The binder covers a patch of β-strands and adjoining loops on a bacterial peptidylprolyl isomerase, a surface where glutamates lie among aromatic and aliphatic side chains. It is a 121-residue nanobody, and both chains are numbered sequentially rather than by an antibody scheme. All structures and binding effects here are a model's estimates, with nothing measured.

Target: MATKVTPLHYVTVEFRLYEEKQENQALEASGQHRFLYGVESWIEGVDQRLESLTEGEYLELMLESEAAVFVASQLLHQDEFPQVDIPLLLELRIVEVVKADPKEVVQALAASVRCCDHCGSH

Starting binder: QVQLVESGGGLVQAGGSLRLSCAASGFTFSKYSFHWYRQAPGKEREWVAAILATNDSTHYADSVKGRFTISRDNAKNTVYLQMNSLKPEDTAVYYCNVQKPFGPEPREQYWGQGTQVTVSA

The two are predicted to dock like this:
């Protein structure tokens, strides 16, 4: 049974962001991101959509209005985004799902709640 | 071999309705996202609507929201665009476009030849 995206797993996701404005969609951004699902966050509004996917599975998100602006700002480095109300297409594919080492989970949880000066031993 | 054949265009008076069809063959219908684009004379082709492969969600350009509805019938390998409350500015050649999510680069997509929609005042 394939490992699912669930809390306390490291998830590596591949993304491709396209602008739907033109007849030949322009690839605006692509890359990979790895995070501890359920503890760390990647992009508000996107992370939850990954729940229960397995390696090799993918999904599409059509991003409109302020969601498009927000997601683009997280994936593109820019001072001004020339985005209008034209939707963006975000493709996401699960590259890897791995249960996190308990030590890493403890460390990540300590960091997410509030960084304490001495959180290393827990 | 991928084929997309649009039909259902024609001449209609403002306020009227048309239903466009896009018959698809040569690929696994349910694995592709379908889009409608349109191009008015002297203008760039613009996106109109989409129905996405992974969750069948539908999306529309602001200029057509509430008036147009995209849908698909997997049994007939056909995508539809129901166009209501048509306006003269909807006059264009309408194109069916199909895209494969996360396919090889460059992005795999195919176009139909288009169907003319003319809305008279």

At the start, the binder's CDR2 lies against target Y58, L59, E60 and M62. CDR3 reaches across the strands bearing target R16 and E91, while the framework meets the loop around target E20 and E23. Each mutant is made from, and compared with, the baseline, meaning the best design so far. Substitutions are always in the binder.

## Mutant 1: T54->Y

If T54->Y is applied to the binder, binding is predicted to go down. In CDR2, T54 rests against target Y58 and L59 and hydrogen-bonds to the backbone of target E60. Tyrosine keeps only the Y58 contact, and the salt bridge from binder K65 to target E64 also disappears. The ring probably cannot offer a polar group as close to the strand as threonine does.

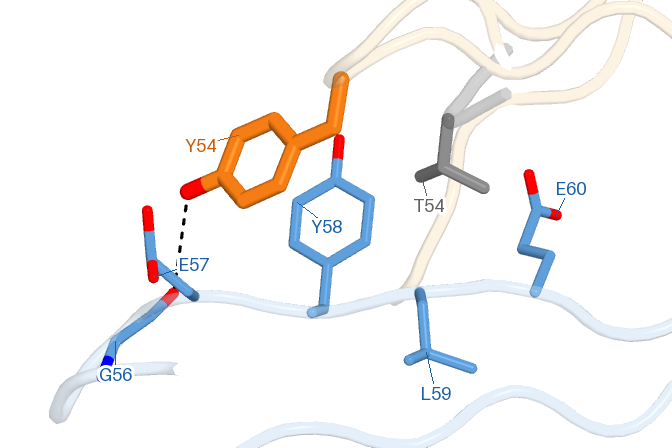
T54->Y beside target Y58, L59 and E60, with the old side chain gray, the new one orange and target residues blue. These views use one predicted model apiece and draw its polar contacts as dashes; a bond that most other predictions lack is treated as absent in the text.

## Mutant 2: P104->D

Judged against the baseline, P104->D confers essentially no change in predicted binding. Neither residue makes a lasting target contact from this CDR3 position. Binder Q99 loses its hydrogen bond to target Q25, and binder R107 its salt bridge to target E91, at no evident cost. The baseline stays.

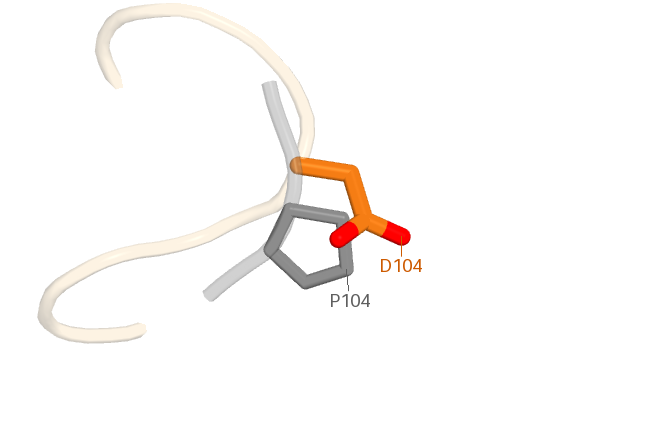
P104->D, with no target residue near enough to be drawn.

## Mutant 3: F102->K

The computed binding call for F102->K is a large loss. F102, in CDR3, nestles among target E14, F15, R16, Y58, E91, L92 and R93, and its backbone hydrogen-bonds to E91. With lysine, the complex cannot be placed reliably. A flexible, charged chain is presumably a poor substitute for a flat ring in a site flanked by arginines.

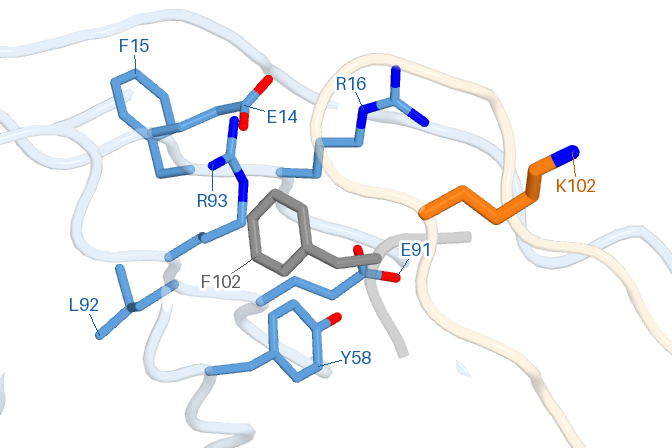
F102->K among target E14, R16, Y58, E91 and R93.

## Mutant 4: T54->N

Carrying T54->N, the binder forms a predicted interaction that roughly matches the baseline's. Asparagine gives up target Y58 but retains L59 and the hydrogen bond to the E60 backbone, while binder E44 gains a hydrogen bond to target Q22. Another compact polar residue appears able to do threonine's job, but T54 stays.

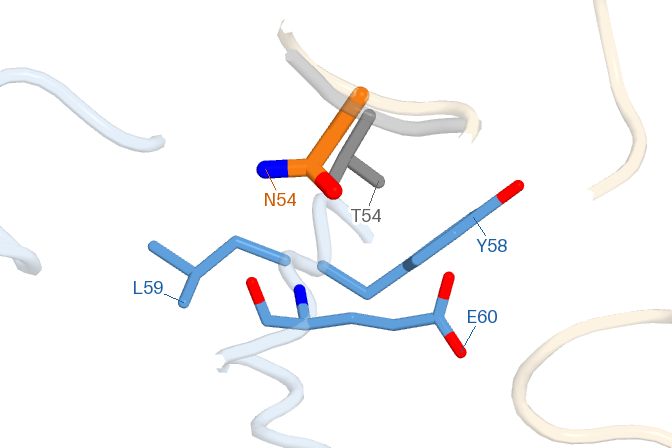
T54->N beside target Y58, L59 and E60.

## Mutant 5: F102->Y

With F102->Y, modelled binding goes down. The mutant has no dependable pose to compare with phenylalanine's fit between target R16, Y58 and R93. The only addition is a hydroxyl, so the site may lack room or a polar partner at the ring's tip.

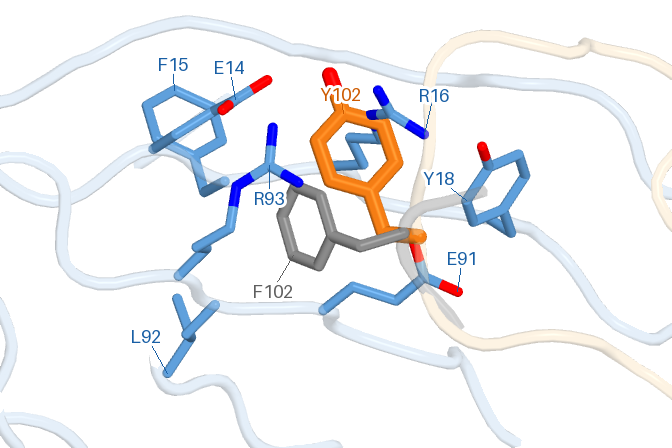
F102->Y laid onto the earlier design's pose, near target R16, E91 and R93.

## Mutant 6: L52->R/T54->S/P101->R/R107->Y

Against the baseline, L52->R/T54->S/P101->R/R107->Y confers greatly diminished predicted binding. In the baseline, L52 touches target E60 and M62, T54 bonds to the E60 backbone, and P101 lies against Y58 and E60. Binder R107 contacts target Y18, Q25 and E91. With CDR2 and CDR3 altered together, no trustworthy pose emerges, and no single substitution can be blamed.

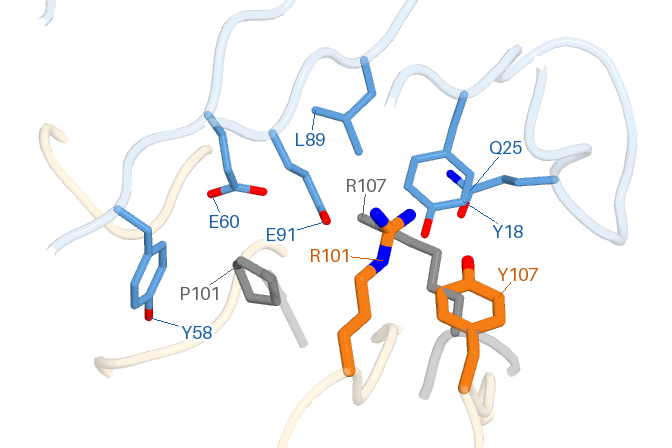
R107->Y and P101->R laid onto the earlier design's pose, near target Y18, Q25, Y58, E60 and E91.

## Mutant 7: Q99->R

The predicted binding call for Q99->R is a gain. This CDR3 position trades a hydrogen bond to target Q25 for a salt bridge to target E20, although binder T54 loses touch with target Y58. A long, positive side chain plausibly suits this acidic stretch better than a neutral amide. The mutant becomes the baseline.

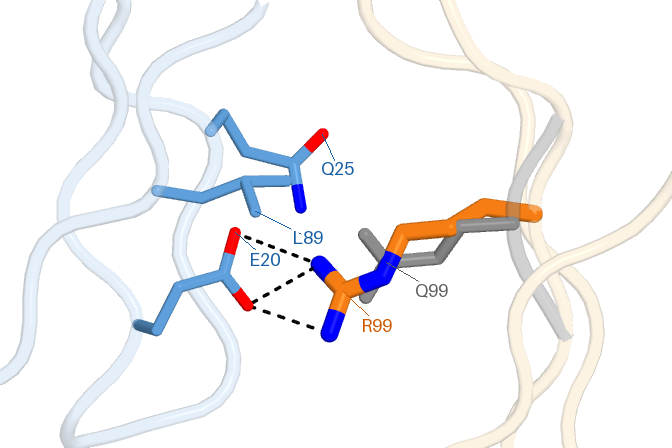
Q99->R near target E20, Q25 and L89.

## Mutant 8: S33->T/K100->R/G103->S/R107->Q

Carrying S33->T/K100->R/G103->S/R107->Q, the binder is expected to interact more strongly than the baseline. T33, in CDR1, keeps the hydrogen bond to target E60, and S103 keeps the backbone bond to target R16. R100 grazes target E91, where lysine had no stable contact. Position 107 leaves target Y18 and a salt bridge with E20 to brush Q25, A26 and L27.

Elsewhere, binder T54 regains target Y58 and adds hydrogen bonds to E60, while binder W47 loses a backbone bond to target K21. The credit cannot be divided, and all four substitutions are carried forward.

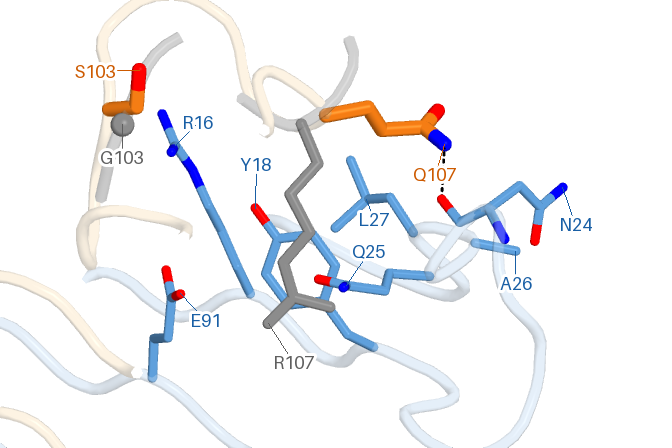
R107->Q and G103->S near target R16, Y18, Q25, A26 and L27.

## Mutant 9: L52->F/P101->F/F102->V/P106->L

If L52->F/P101->F/F102->V/P106->L is applied, predicted binding falls sharply. The original residues all touch the target: L52 at E60, P101 at Y58 and E60, F102 across its broad site, and P106 at R16, L27 and Y18. The mutant's placement is uncertain. Removing two prolines may loosen CDR3 just as its aromatic anchor is lost, but these effects are not separable.

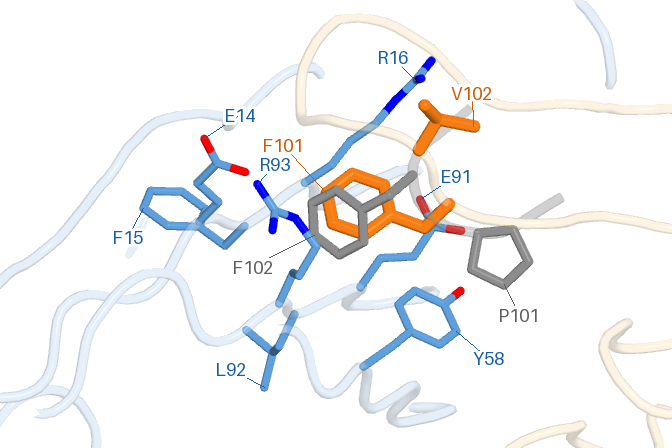
P101->F and F102->V near target R16, Y58, E91 and R93.

## Mutant 10: T54->S

Judged against the baseline, T54->S confers improved binding in the model. Serine preserves threonine's contacts with target Y58, L59 and E60, including hydrogen bonds to both the backbone and side chain of E60. The unchanged contacts do not explain the gain, though shedding a methyl group may ease a close fit. S54 joins the baseline.

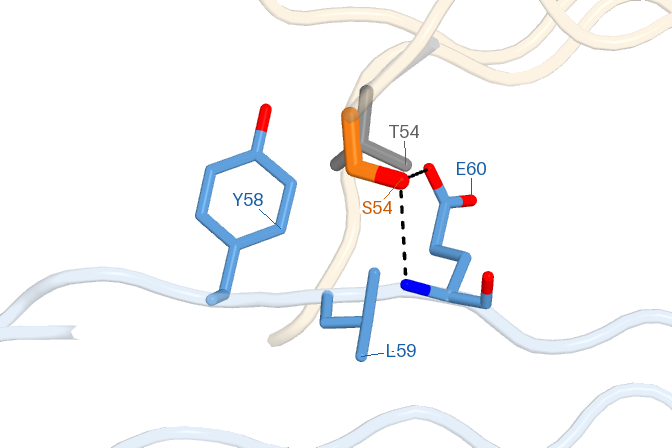
T54->S beside target Y58, L59 and E60.

## Mutant 11: F102->W

The modelled binding call for F102->W is a loss. Tryptophan touches the same target residues as phenylalanine, keeps the backbone bond to E91 and adds a hydrogen bond to the L92 backbone. These contacts do not account for the decline. Together with the lysine and tyrosine results, it suggests a site matched to a plain phenyl ring.

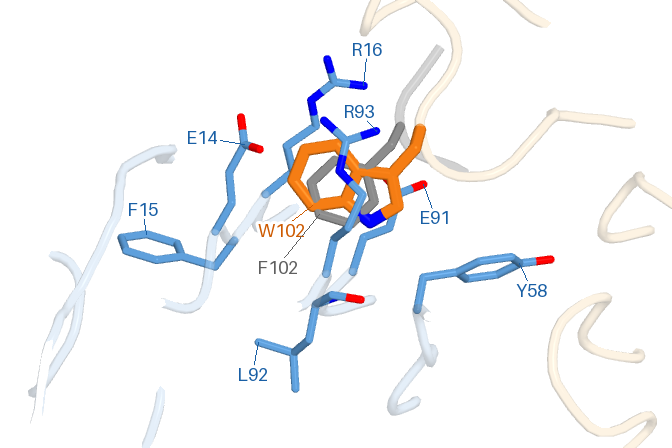
F102->W among target R16, Y58, E91, L92 and R93.

## Mutant 12: P106->N

Carrying P106->N, the binder forms a much weaker predicted interaction than the baseline. P106 leans on target R16 and bonds through its backbone to Y18, whereas asparagine holds no persistent contact. Binder N97, R99 and Q107 also lose links to target Q25, E20 and L27, respectively. Such widespread change suggests that proline holds CDR3 in shape.

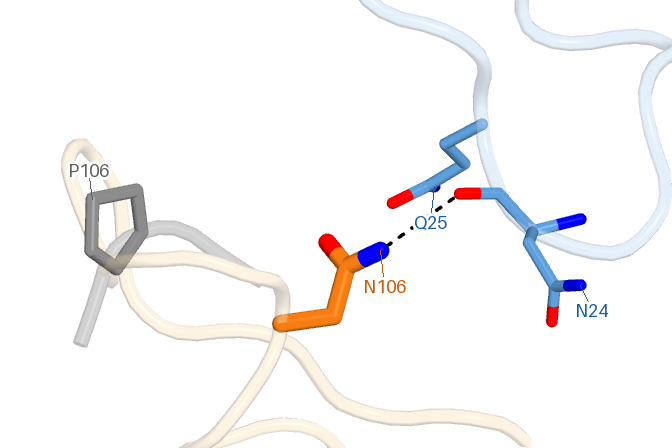
P106->N near target N24 and Q25, with the old binder laid onto the new pose.

## Mutant 13: L52->Y

With L52->Y, binding is expected to go down steeply. Leucine sits against target E60 and L89, and with tyrosine the model finds no convincing arrangement of the complex. The larger, rigid ring may not fit where CDR2 meets the strands.

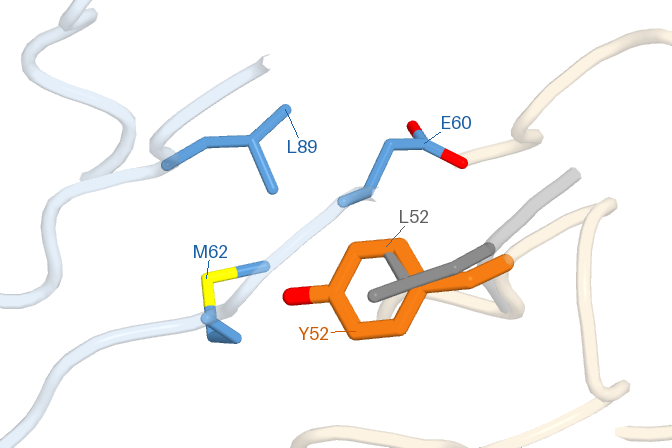
L52->Y laid onto the earlier design's pose, near target E60, M62 and L89.

## Mutant 14: S54->L

Relative to the baseline, S54->L confers much poorer predicted binding. Leucine touches only target Y58, giving up L59 and all of serine's hydrogen bonds to E60. Binder R45 also loses target E23, and binder Q107 its bond to target L27. A bulky side chain without a polar group probably keeps CDR2 from seating against the strand.

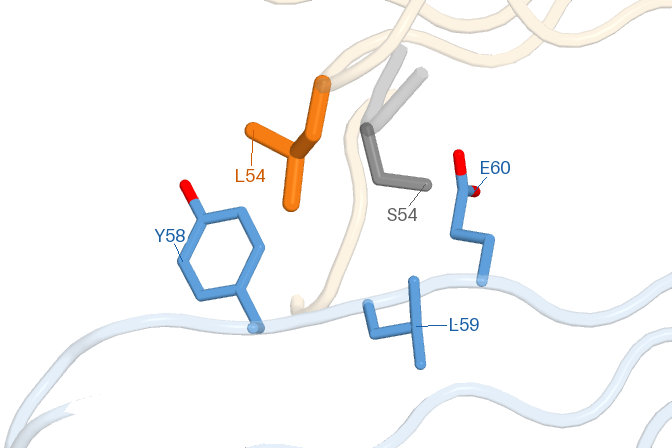
S54->L beside target Y58, L59 and E60.

## Mutant 15: S103->H

The computed binding call for S103->H is no real change. Both residues bond to target R16 through their own backbone, as glycine did, which may explain why the side chain matters little. Binder Y37 picks up a contact with target Q25, but the baseline keeps S103.

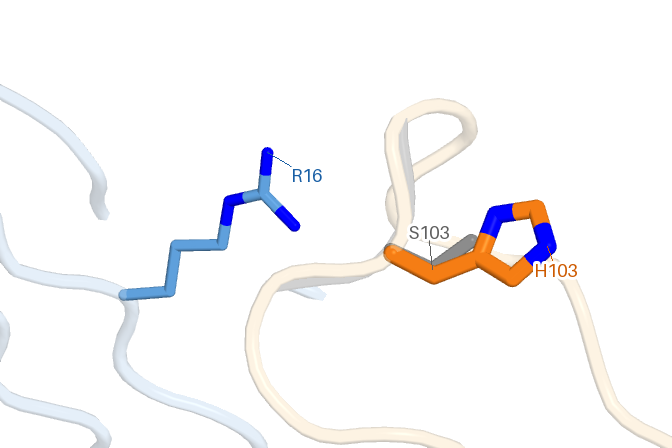
S103->H beside target R16.

## Mutant 16: R99->F

Carrying R99->F, the binder is predicted to interact more weakly than the baseline. R99 by now lies against target Y18, hydrogen-bonds to Q25 and forms salt bridges with E20 and E91. Phenylalanine merely rests on target Q25 and L89, and binder Q107 swaps its hydrogen bond to target L27 for simple contact. As with glutamine, the missing positive charge is the likely weakness.

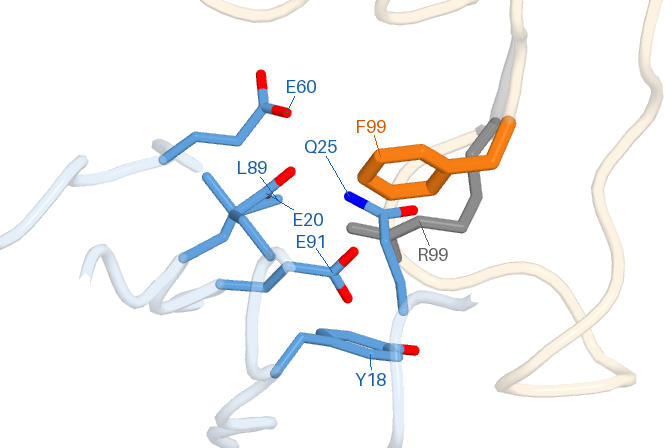
R99->F among target Y18, E20, Q25, L89 and E91.

## Mutant 17: S54->F

If S54->F is applied, modelled binding goes down. Phenylalanine still meets target Y58, L59 and E60, and its backbone still bonds to E60, but the hydrogen bonds of the serine hydroxyl are gone. Binder Y37 gains contact with target Q25. Like tyrosine and leucine, the ring seems unable to make up for a small polar group.

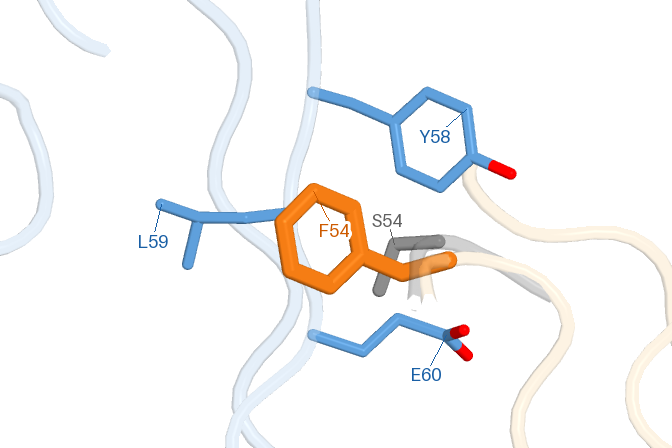
S54->F beside target Y58, L59 and E60.

## Mutant 18: L52->E

Judged against the baseline, L52->E confers greatly diminished predicted binding. The pose shifts, and glutamate exchanges leucine's fit against target E60 and L89 for a salt bridge to target R49, contact with L59 and a bond to the E60 backbone. Binder T33 loses target E60, binder H35 switches from target E20 to E60, and binder Y37 and R99 rearrange their contacts. A negative charge beside target E60 probably displaces the binder, and the new links do not compensate.

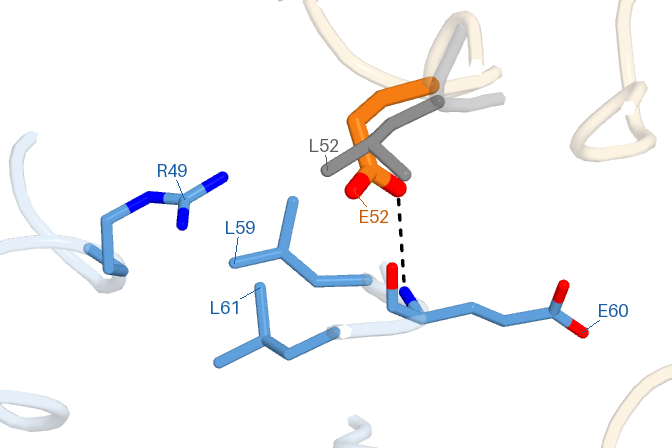
L52->E near target R49, L59, E60 and L61, with the old binder laid onto the new pose.

## What the target wants

The best design is mutant 10, which carries S33->T/T54->S/Q99->R/K100->R/G103->S/R107->Q. It is predicted to bind far better than the starting binder, with a confidently modelled interface.

Final binder: QVQLVESGGGLVQAGGSLRLSCAASGFTFSKYTFHWYRQAPGKEREWVAAILASNDSTHYADSVKGRFTISRDNAKNTVYLQMNSLKPEDTAVYYCNVRRPFSPEPQEQYWGQGTQVTVSA

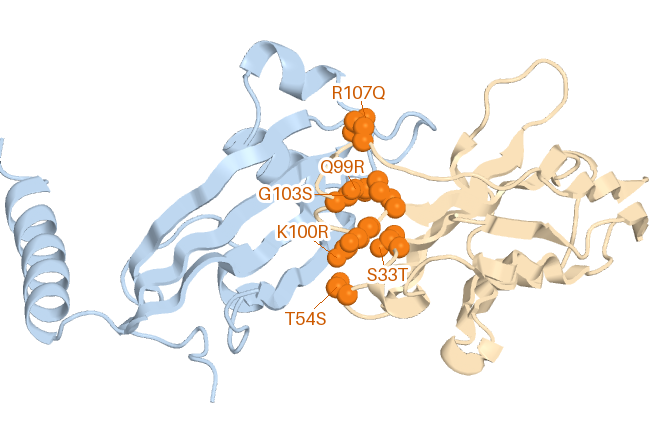
The final complex, with the target pale blue, the binder pale orange and side chains that differ from the start as orange spheres.

In CDR3, the predictions favor phenylalanine at 102, set among target R16, Y58, E91 and R93, and arginine at 99, pairing with target E20 and E91. They favor proline at 106, beside target R16 and Y18. Positions 103 and 104 tolerate the single substitutions tried. In CDR2, they favor leucine at 52 and a small polar residue at 54, preferably serine, to hydrogen-bond with target E60.

Binder T33 also bonds to target E60, and binder Q107 to the backbone of the loop around target Q25, though neither is tested alone. The framework supplies salt bridges from R45 to target E23 and from K65 to target E64.

The predictions argue against bulky hydrophobic or aromatic residues at 54, tyrosine or glutamate at 52, loss of the charge at 99, asparagine at 106, and even close aromatic relatives of F102. On this surface, an extra hydrogen bond or salt bridge appears to be worth little if the side chain that brings it fits poorly.